# Changing a minibinder against a Streptosporangium cyclase domain-containing protein

Our target is an adenylate/guanylate cyclase domain-containing protein from Streptosporangium.

The target sequence, possibly a single domain: MTTHSPAPRSATRHTPLDADEMARSELAFSPLVTEHLLASGRFRVTAETPDMVELFQRVARRVGDTLGRPVVSYANGRDIVIAFPSI

The starting binder: SKFKIDLEKVAKDEEEFKKIIEKIKSKEDAIELLESIIEDVEKKLDEKKKKRLLKPLKSVLEFTKDTPGALKIMINVLKTIAEAVIQLFRQ

A model of the two together, with the target as the first chain:
């Protein structure tokens, strides 16, 4: 007797954030990213799913708006880096 | 508990932290680790750094407690939180 369990899918998509969770996440993480930027100019996080990429892009925009300073986000391998731009 | 950390010790050898992160299997594990980080920040950083970090860290803790899908986000974010806090211990 063999089990017929489906092959394990990657866990990357079984609990995506809904729109309210995305908005709450953006608000929750923005102060943390702000403090990291002010302390070191940079915040790096692994973002392996499209909703996590979207989240941290939204956070970067919000933090830049809150600070009144340019803030960029860009991919670096599997990471998203949020940073003050180099001059 | 298995998710209590000493950030001063981790600042000298980050391999212990990487092993702790690999053990996280549930949202409750992530909450326990984040609470341990907050405790070290409260007890060990100067008042200026402590005051700047506690509100953001507690906000993330509340989000994690309130959000069923938070585990994957928190595994990634906890790595970054700890690295940043560790840099403050190294100053």
């Amino acid at each position: 007797m063999t089990t017929h369990s489906p092959a394990p899918r990657s866990a990357t998509r079984h609990t995506p954030l809904d729109a309210d969770e995305m908005a709450r996440s953006e608000l929750a993480f923005s102060p943390l990213v702000t403090e990291h930027l002010l302390a070191s100019g940079r915040f790096r996080v692994t973002a392996e799913t499209p909703d996590m990429v979207e989240l941290f892009q939204r956070v970067a925009r919000r933090v830049g708006d809150t600070l009144g300073r340019p803030v960029v986000s860009y991919a670096n391998g599997r990471d998203i880096v949020i940073a003050f731009p180099s001059i | 508990s298995k998710f209590k950390i000493d950030l001063e010790k981790v600042a000298k050898d980050e391999e212990e932290f990487k092993k702790i992160i690999e053990k996280i299997k549930s949202k409750e594990d992530a909450i326990e680790l984040l609470e341990s980080i907050i405790e070290d920040v409260e007890k060990k950083l100067d008042e200026k750094k402590k005051k700047r970090l506690l509100k953001p860290l507690k906000s993330v803790l509340e989000f994690t407690k309130d959000t069923p899908g938070a585990l994957k986000i928190m595994i990634n974010v906890l790595k970054t939180i700890a690295e940043a806090v560790i840099q403050l211990f190294r100053q």

Every structure and every effect on binding we discuss is predicted by computation, not measured.

## G69Q

We begin with G69Q, which ranks about the same as the starting design. The binder's Gly69 sits in a loop, just grazing the target's Thr15, Leu17 and Glu21. Glutamine adds a side chain that rests on Thr15, and elsewhere the binder's Arg52 settles against the target's Glu35. These contacts bring no clear benefit, so the starting design remains the incumbent, our best so far.

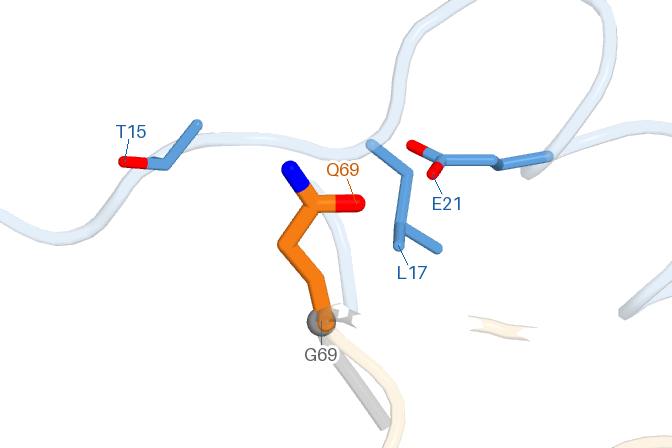
G69Q, with the old side chain in gray, the new one in orange, and the target's Thr15, Leu17 and Glu21 in blue. Dashes in these pictures mark polar contacts in a single prediction; only those that persist from model to model count as bonds in the text.

## I73F

Next comes I73F, and it is predicted to bind worse. Ile73, in the binder's fifth helix, lies against the target's Leu17, Phe29 and Met52. Phenylalanine is also hydrophobic, but the model cannot place this variant reliably. Perhaps a rigid ring fits poorly where a branched chain sat. We keep isoleucine.

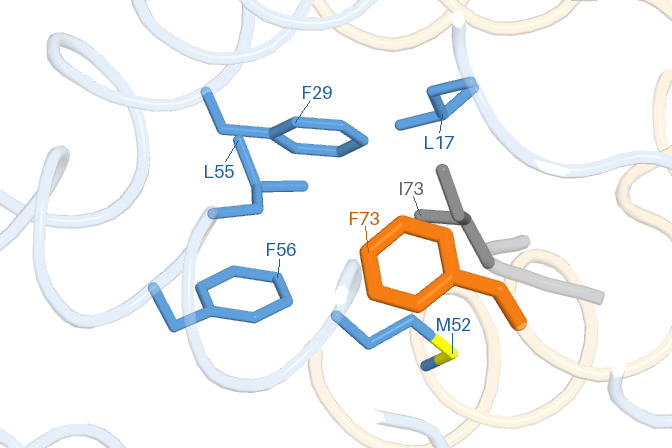
I73F laid onto the earlier pose, with the target's Leu17, Phe29, Met52, Leu55 and Phe56.

## T67H

With T67H, predicted binding is far weaker. The binder's loop residue Thr67 touches the target's Glu21 and hydrogen-bonds to its Arg24. Histidine yields no trustworthy pose, so we can only infer that its larger ring is a poor substitute for a compact side chain bearing a hydroxyl. Threonine stays.

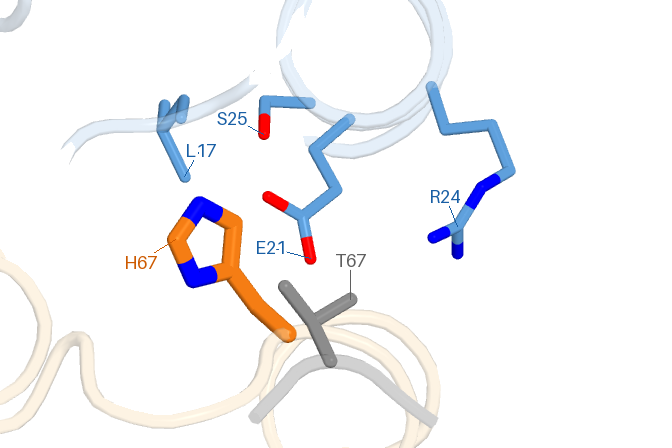
T67H laid onto the earlier pose, near the target's Leu17, Glu21, Arg24 and Ser25.

## V77Y

V77Y ranks worse than the incumbent. Val77, in the binder's fifth helix, meets the target's aromatic Phe29 and Phe56. With tyrosine, the binder's placement becomes uncertain. A long side chain with a polar tip plausibly suits this hydrophobic spot less well than valine, which we retain.

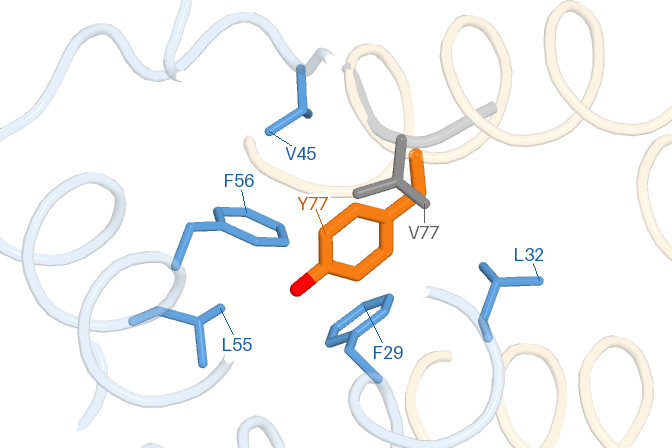
V77Y laid onto the earlier pose, among the target's Phe29, Leu32, Val45, Leu55 and Phe56.

## G69K

This round brings G69K, which is predicted to bind far better. Where glycine hardly reached the target, the binder's Lys69 lies along the target's Thr15, Leu17 and Glu21, hydrogen-bonds to the backbone of Pro16 and forms a salt bridge with Glu21. Lysine seems well matched here, offering a long carbon chain for packing and a charged tip for polar partners.

Nearby, the binder's Ile73 gains contact with the target's His14 and Phe56, and its Asn76 gains a hydrogen bond to the target's Glu48, although its Thr67 lets go of Glu21. We carry G69K forward.

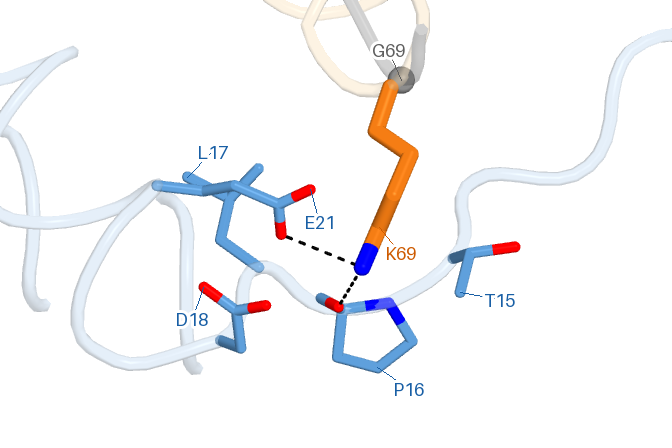
G69K beside the target's Thr15, Pro16, Leu17, Asp18 and Glu21.

## L53W

L53W is expected to enhance affinity greatly. Leu53, in the binder's fourth helix, only brushes the target's Glu35. Tryptophan spreads across the target's Leu32, Glu35 and His36, while the binder's Thr80 loses touch with His36. The likely explanation is that the broad indole ring covers a stretch of target helix beyond leucine's reach. The incumbent now carries L53W+G69K.

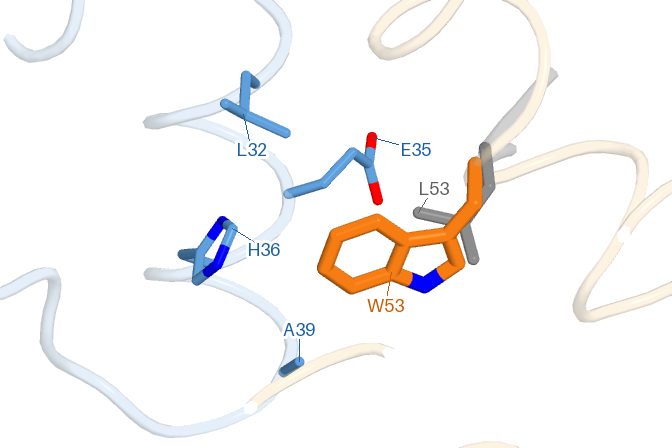
L53W with the target's Leu32, Glu35, His36 and Ala39.

## T80Y

T80Y makes the design far less likely to bind, by the model. Thr80, in the binder's fifth helix, rests on the target's Phe43 and hydrogen-bonds to the backbone of Arg44, both in a strand. Tyrosine touches Arg44 and makes its own hydrogen bond to it, but the backbone bond and the Phe43 contact disappear. This suggests that a hydroxyl held close to the helix lets the binder sit snugly against the strand. We keep threonine.

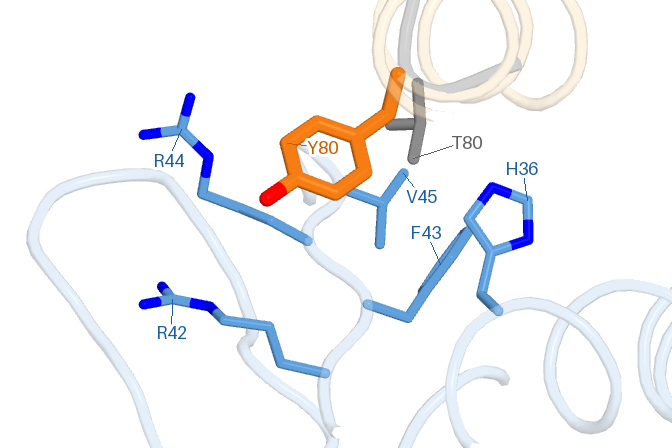
T80Y with the target's His36, Arg42, Phe43, Arg44 and Val45.

## D66E+K72D

Now two changes arrive together, D66E+K72D, and predicted binding is weaker. Asp66, in the binder's fourth helix, grazes the target's Arg24, whereas glutamate holds no lasting contact. Lys72, in the fifth helix, forms a salt bridge with the target's Glu48 and leans on its Met52. Aspartate loses that bridge and only skims the target's His14 and Met52.

Elsewhere, the binder's Phe63, Ile73 and Asn76 lose their links to the target's Arg24, His14 and Glu48, respectively, while its Thr80 regains the target's His36. Reversing a charge near Glu48 looks costly, but this round alone cannot separate the two changes. Neither is kept.

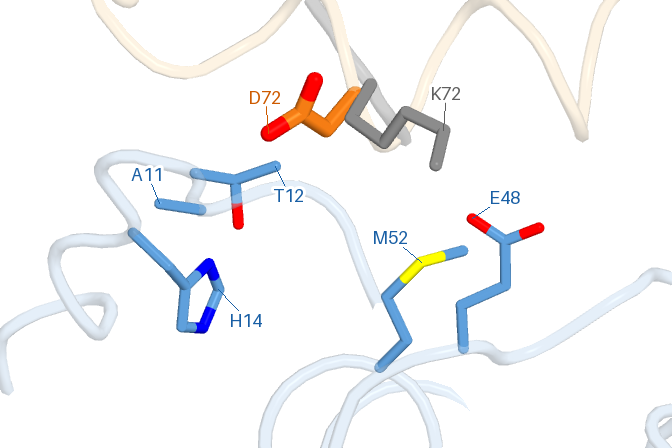
K72D with the target's Ala11, Thr12, His14, Glu48 and Met52.

## D66E

On its own, D66E leaves predicted binding essentially unchanged. Either acidic side chain makes only glancing contact with the target's Arg24, so the extra length seems to offer little. That points to K72D as the likely cause of the previous round's loss. The incumbent stands.

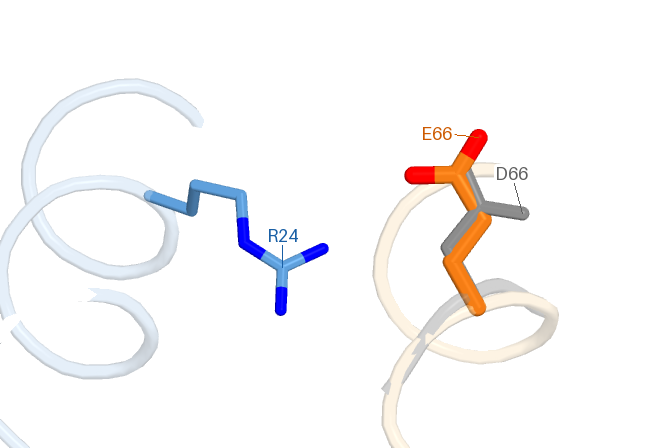
D66E next to the target's Arg24.

## K69L

K69L ranks far worse. Leucine cannot reproduce lysine's salt bridge to the target's Glu21 or its hydrogen bond to the Pro16 backbone. The binder adopts a different pose, with Leu69 faintly touching the target's Glu35, His36 and Ala39. A purely hydrophobic side chain may be ill suited to the partly polar patch that lysine occupies. Lysine stays.

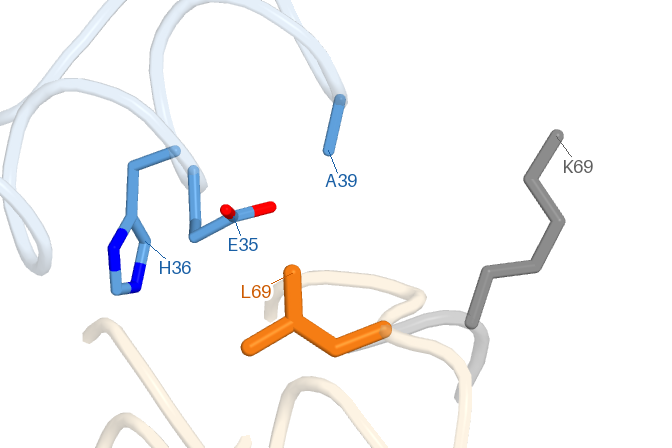
K69L, with the old binder laid onto the new pose, near the target's Glu35, His36 and Ala39.

## K69Q

K69Q is predicted to bind about as well as the incumbent. Glutamine still lies against the target's Glu21, but gives up the salt bridge and the contacts with Thr15, Pro16 and Leu17. The binder's Thr80 regains the target's His36.

So the salt bridge appears dispensable in this design. Notice that glutamine earlier tied with glycine, yet now ties with lysine. The binder has acquired Trp53 in between, which may matter, but the contacts do not resolve the puzzle. We continue with Lys69.

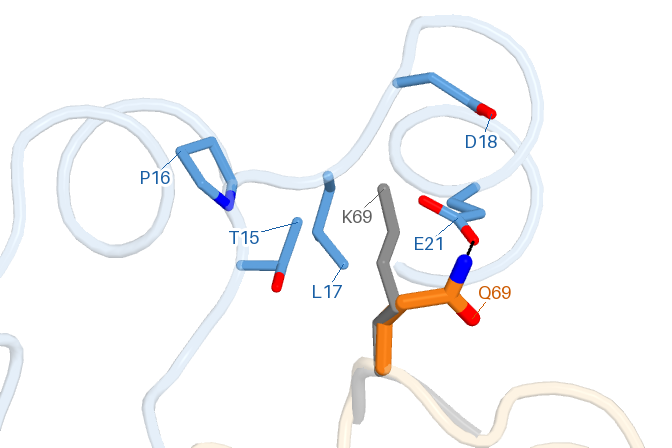
K69Q beside the target's Thr15, Pro16, Leu17, Asp18 and Glu21.

## V77T

V77T is expected to reduce affinity. The binder's residue 77 trades the target's Phe29 and Phe56 for Phe43 and Val45. Its neighbours Ile73 and Met74 also lose the target's His14 and Phe29, respectively. Threonine is close to valine in size, so polarity is the likelier problem. Together with the tyrosine result, this suggests a preference for a small, nonpolar residue, and valine remains.

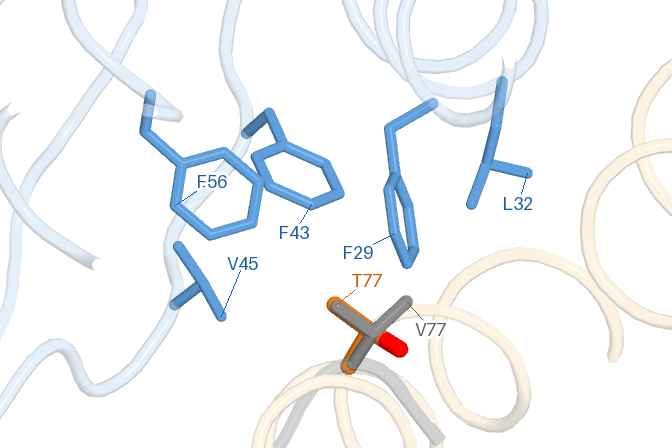
V77T among the target's Phe29, Leu32, Phe43, Val45 and Phe56.

## V60L+F63S

The pair V60L+F63S is predicted to bind far worse. Both positions lie in the binder's fourth helix, where Val60 meets the target's Phe29 and Leu32, and Phe63 covers the target's Arg24, Ser25, Ala28 and Phe29. The variant has no dependable pose. Serine removes a broad aromatic surface and leucine may crowd valine's space, but we cannot apportion the blame. Both changes are dropped.

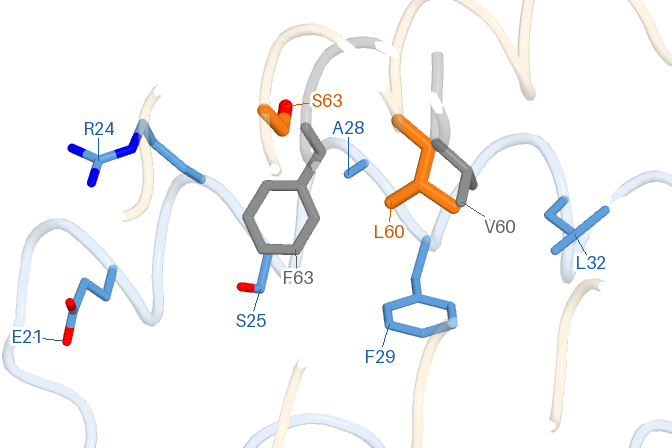
V60L+F63S with the target's Glu21, Arg24, Ser25, Ala28, Phe29 and Leu32.

## I5V+F63W

With I5V+F63W, predicted binding is stronger. The binder's position 5 lies in a loop and has no lasting target contact with either side chain. Its new Trp63 keeps phenylalanine's packing against the target's Ser25, Ala28 and Phe29, gives up Arg24, and adds a hydrogen bond to Ser25. The binder's Thr80 regains the target's His36, while its Ile73 and Met74 lose the target's Leu55 and Phe29, respectively.

An aromatic ring that can also donate a hydrogen bond is a plausible source of the gain, but neither change is tested alone. Both join the incumbent.

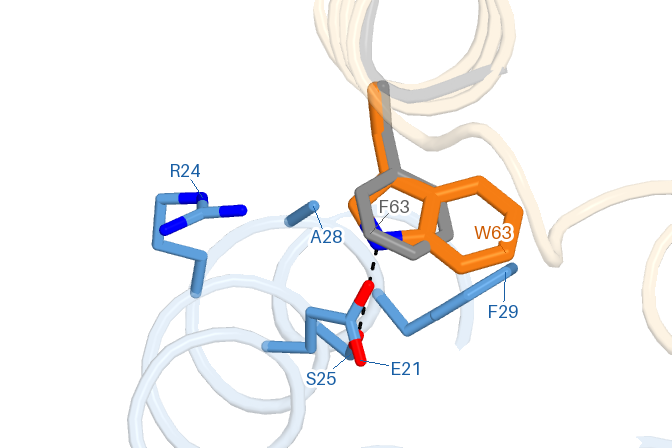
F63W with the target's Glu21, Arg24, Ser25, Ala28 and Phe29.

## P56M

P56M ranks far worse than the incumbent. Pro56, in the binder's fourth helix, nestles against the target's Pro31, Leu32 and Glu35. Methionine keeps Pro31 and Leu32 but loses Glu35, against which the binder's Arg52 now rests. The binder's Val60 also loses Leu32. These modest shifts hardly explain so large a drop, though proline's compact ring or its effect on helix shape may matter. We keep proline.

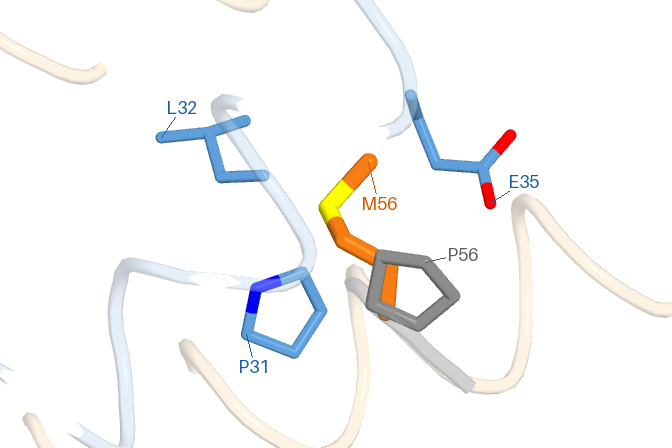
P56M facing the target's Pro31, Leu32 and Glu35.

## A84V

A84V makes no appreciable difference to predicted binding. At this position in the binder's fifth helix, alanine and valine both touch the target's His36. The binder's Pro56 loses contact with the target's Glu35. The extra bulk seems tolerated without being useful, so alanine stays.

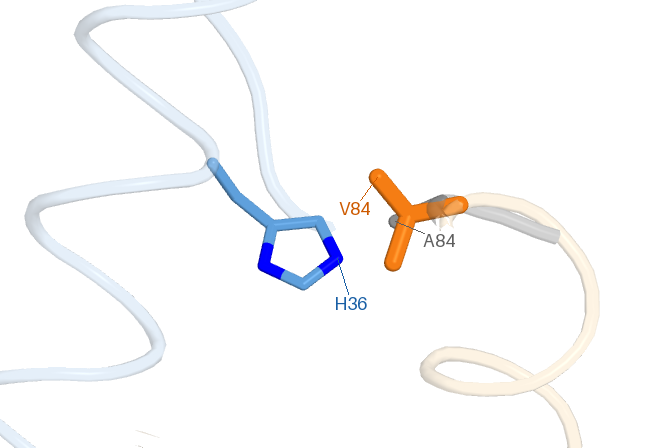
A84V next to the target's His36.

## V60K

V60K leaves the design far less likely to bind, by the model. Lysine retains valine's contact with the target's Phe29 but loses Leu32. The binder's Ser59 loses its hydrogen bond to the backbone of the target's Ala28, and the binder's Lys69 and Thr80 part from the target's Leu17 and His36, respectively. A long, charged side chain on this hydrophobic patch probably unsettles the wider interface. The incumbent keeps valine.

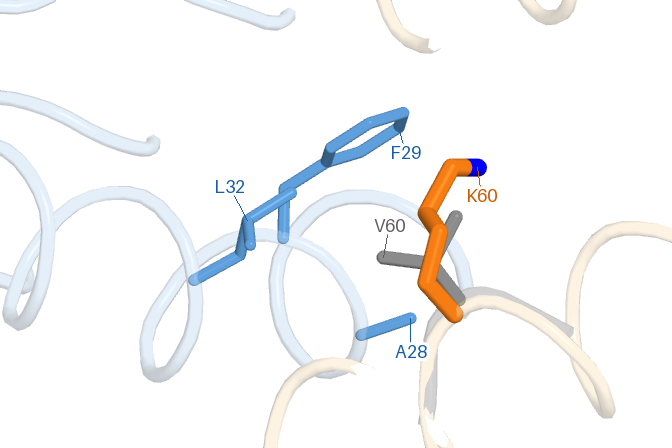
V60K with the target's Ala28, Phe29 and Leu32.

## I5V+L53W+F63W+G69K

The best design overall carries I5V+L53W+F63W+G69K. It ranks far better than the start, and its interface is predicted with confidence.

Its sequence: SKFKVDLEKVAKDEEEFKKIIEKIKSKEDAIELLESIIEDVEKKLDEKKKKRWLKPLKSVLEWTKDTPKALKIMINVLKTIAEAVIQLFRQ

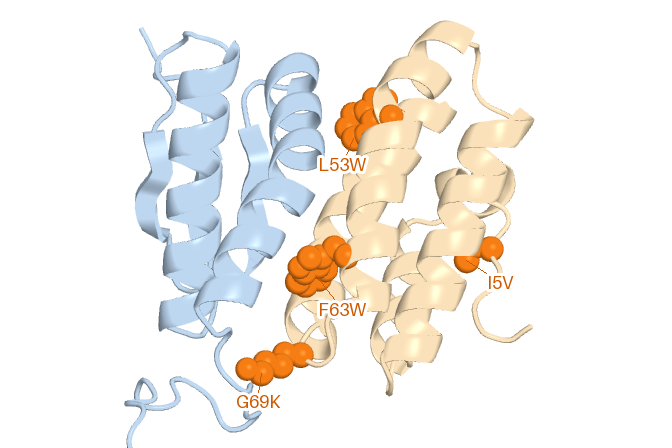
The whole final complex, with the target in pale blue, the binder in pale orange and the side chains that differ from the start as orange spheres.

So what does this target want from a binder? The predictions favor close hydrophobic packing around the target's Phe29 and Leu32, supplied by the binder's Pro56, Val60, Ile73, Val77 and Ile81. They favor large aromatic residues on either side, with the binder's Trp53 against the target's Glu35 and His36, and its Trp63 against the target's Ser25, Ala28 and Phe29. At binder position 84, either alanine or valine serves.

Around that core, the predictions favor short polar side chains. The binder's Ser59, Asn76 and Thr80 hydrogen-bond to the target backbone at Ala28, Thr46 and Arg44, respectively, though of these only Thr80 is tested. They also favor lysine at binder position 72, facing the target's Glu48, and a long side chain with a polar tip at 69, facing the target's Glu21. Lysine fills that role, and glutamine does about as well in a design carrying Trp53.

On the binder, the predictions argue against aromatic rings at 67, 73, 77 and 80, polar residues at 77, lysine at 60, leucine at 69, methionine at 56, the pair V60L+F63S, and probably a negative charge at 72. They favor adding reach where the binder only grazes the target, as at 53 and 69, while preserving the compact residues that already fit.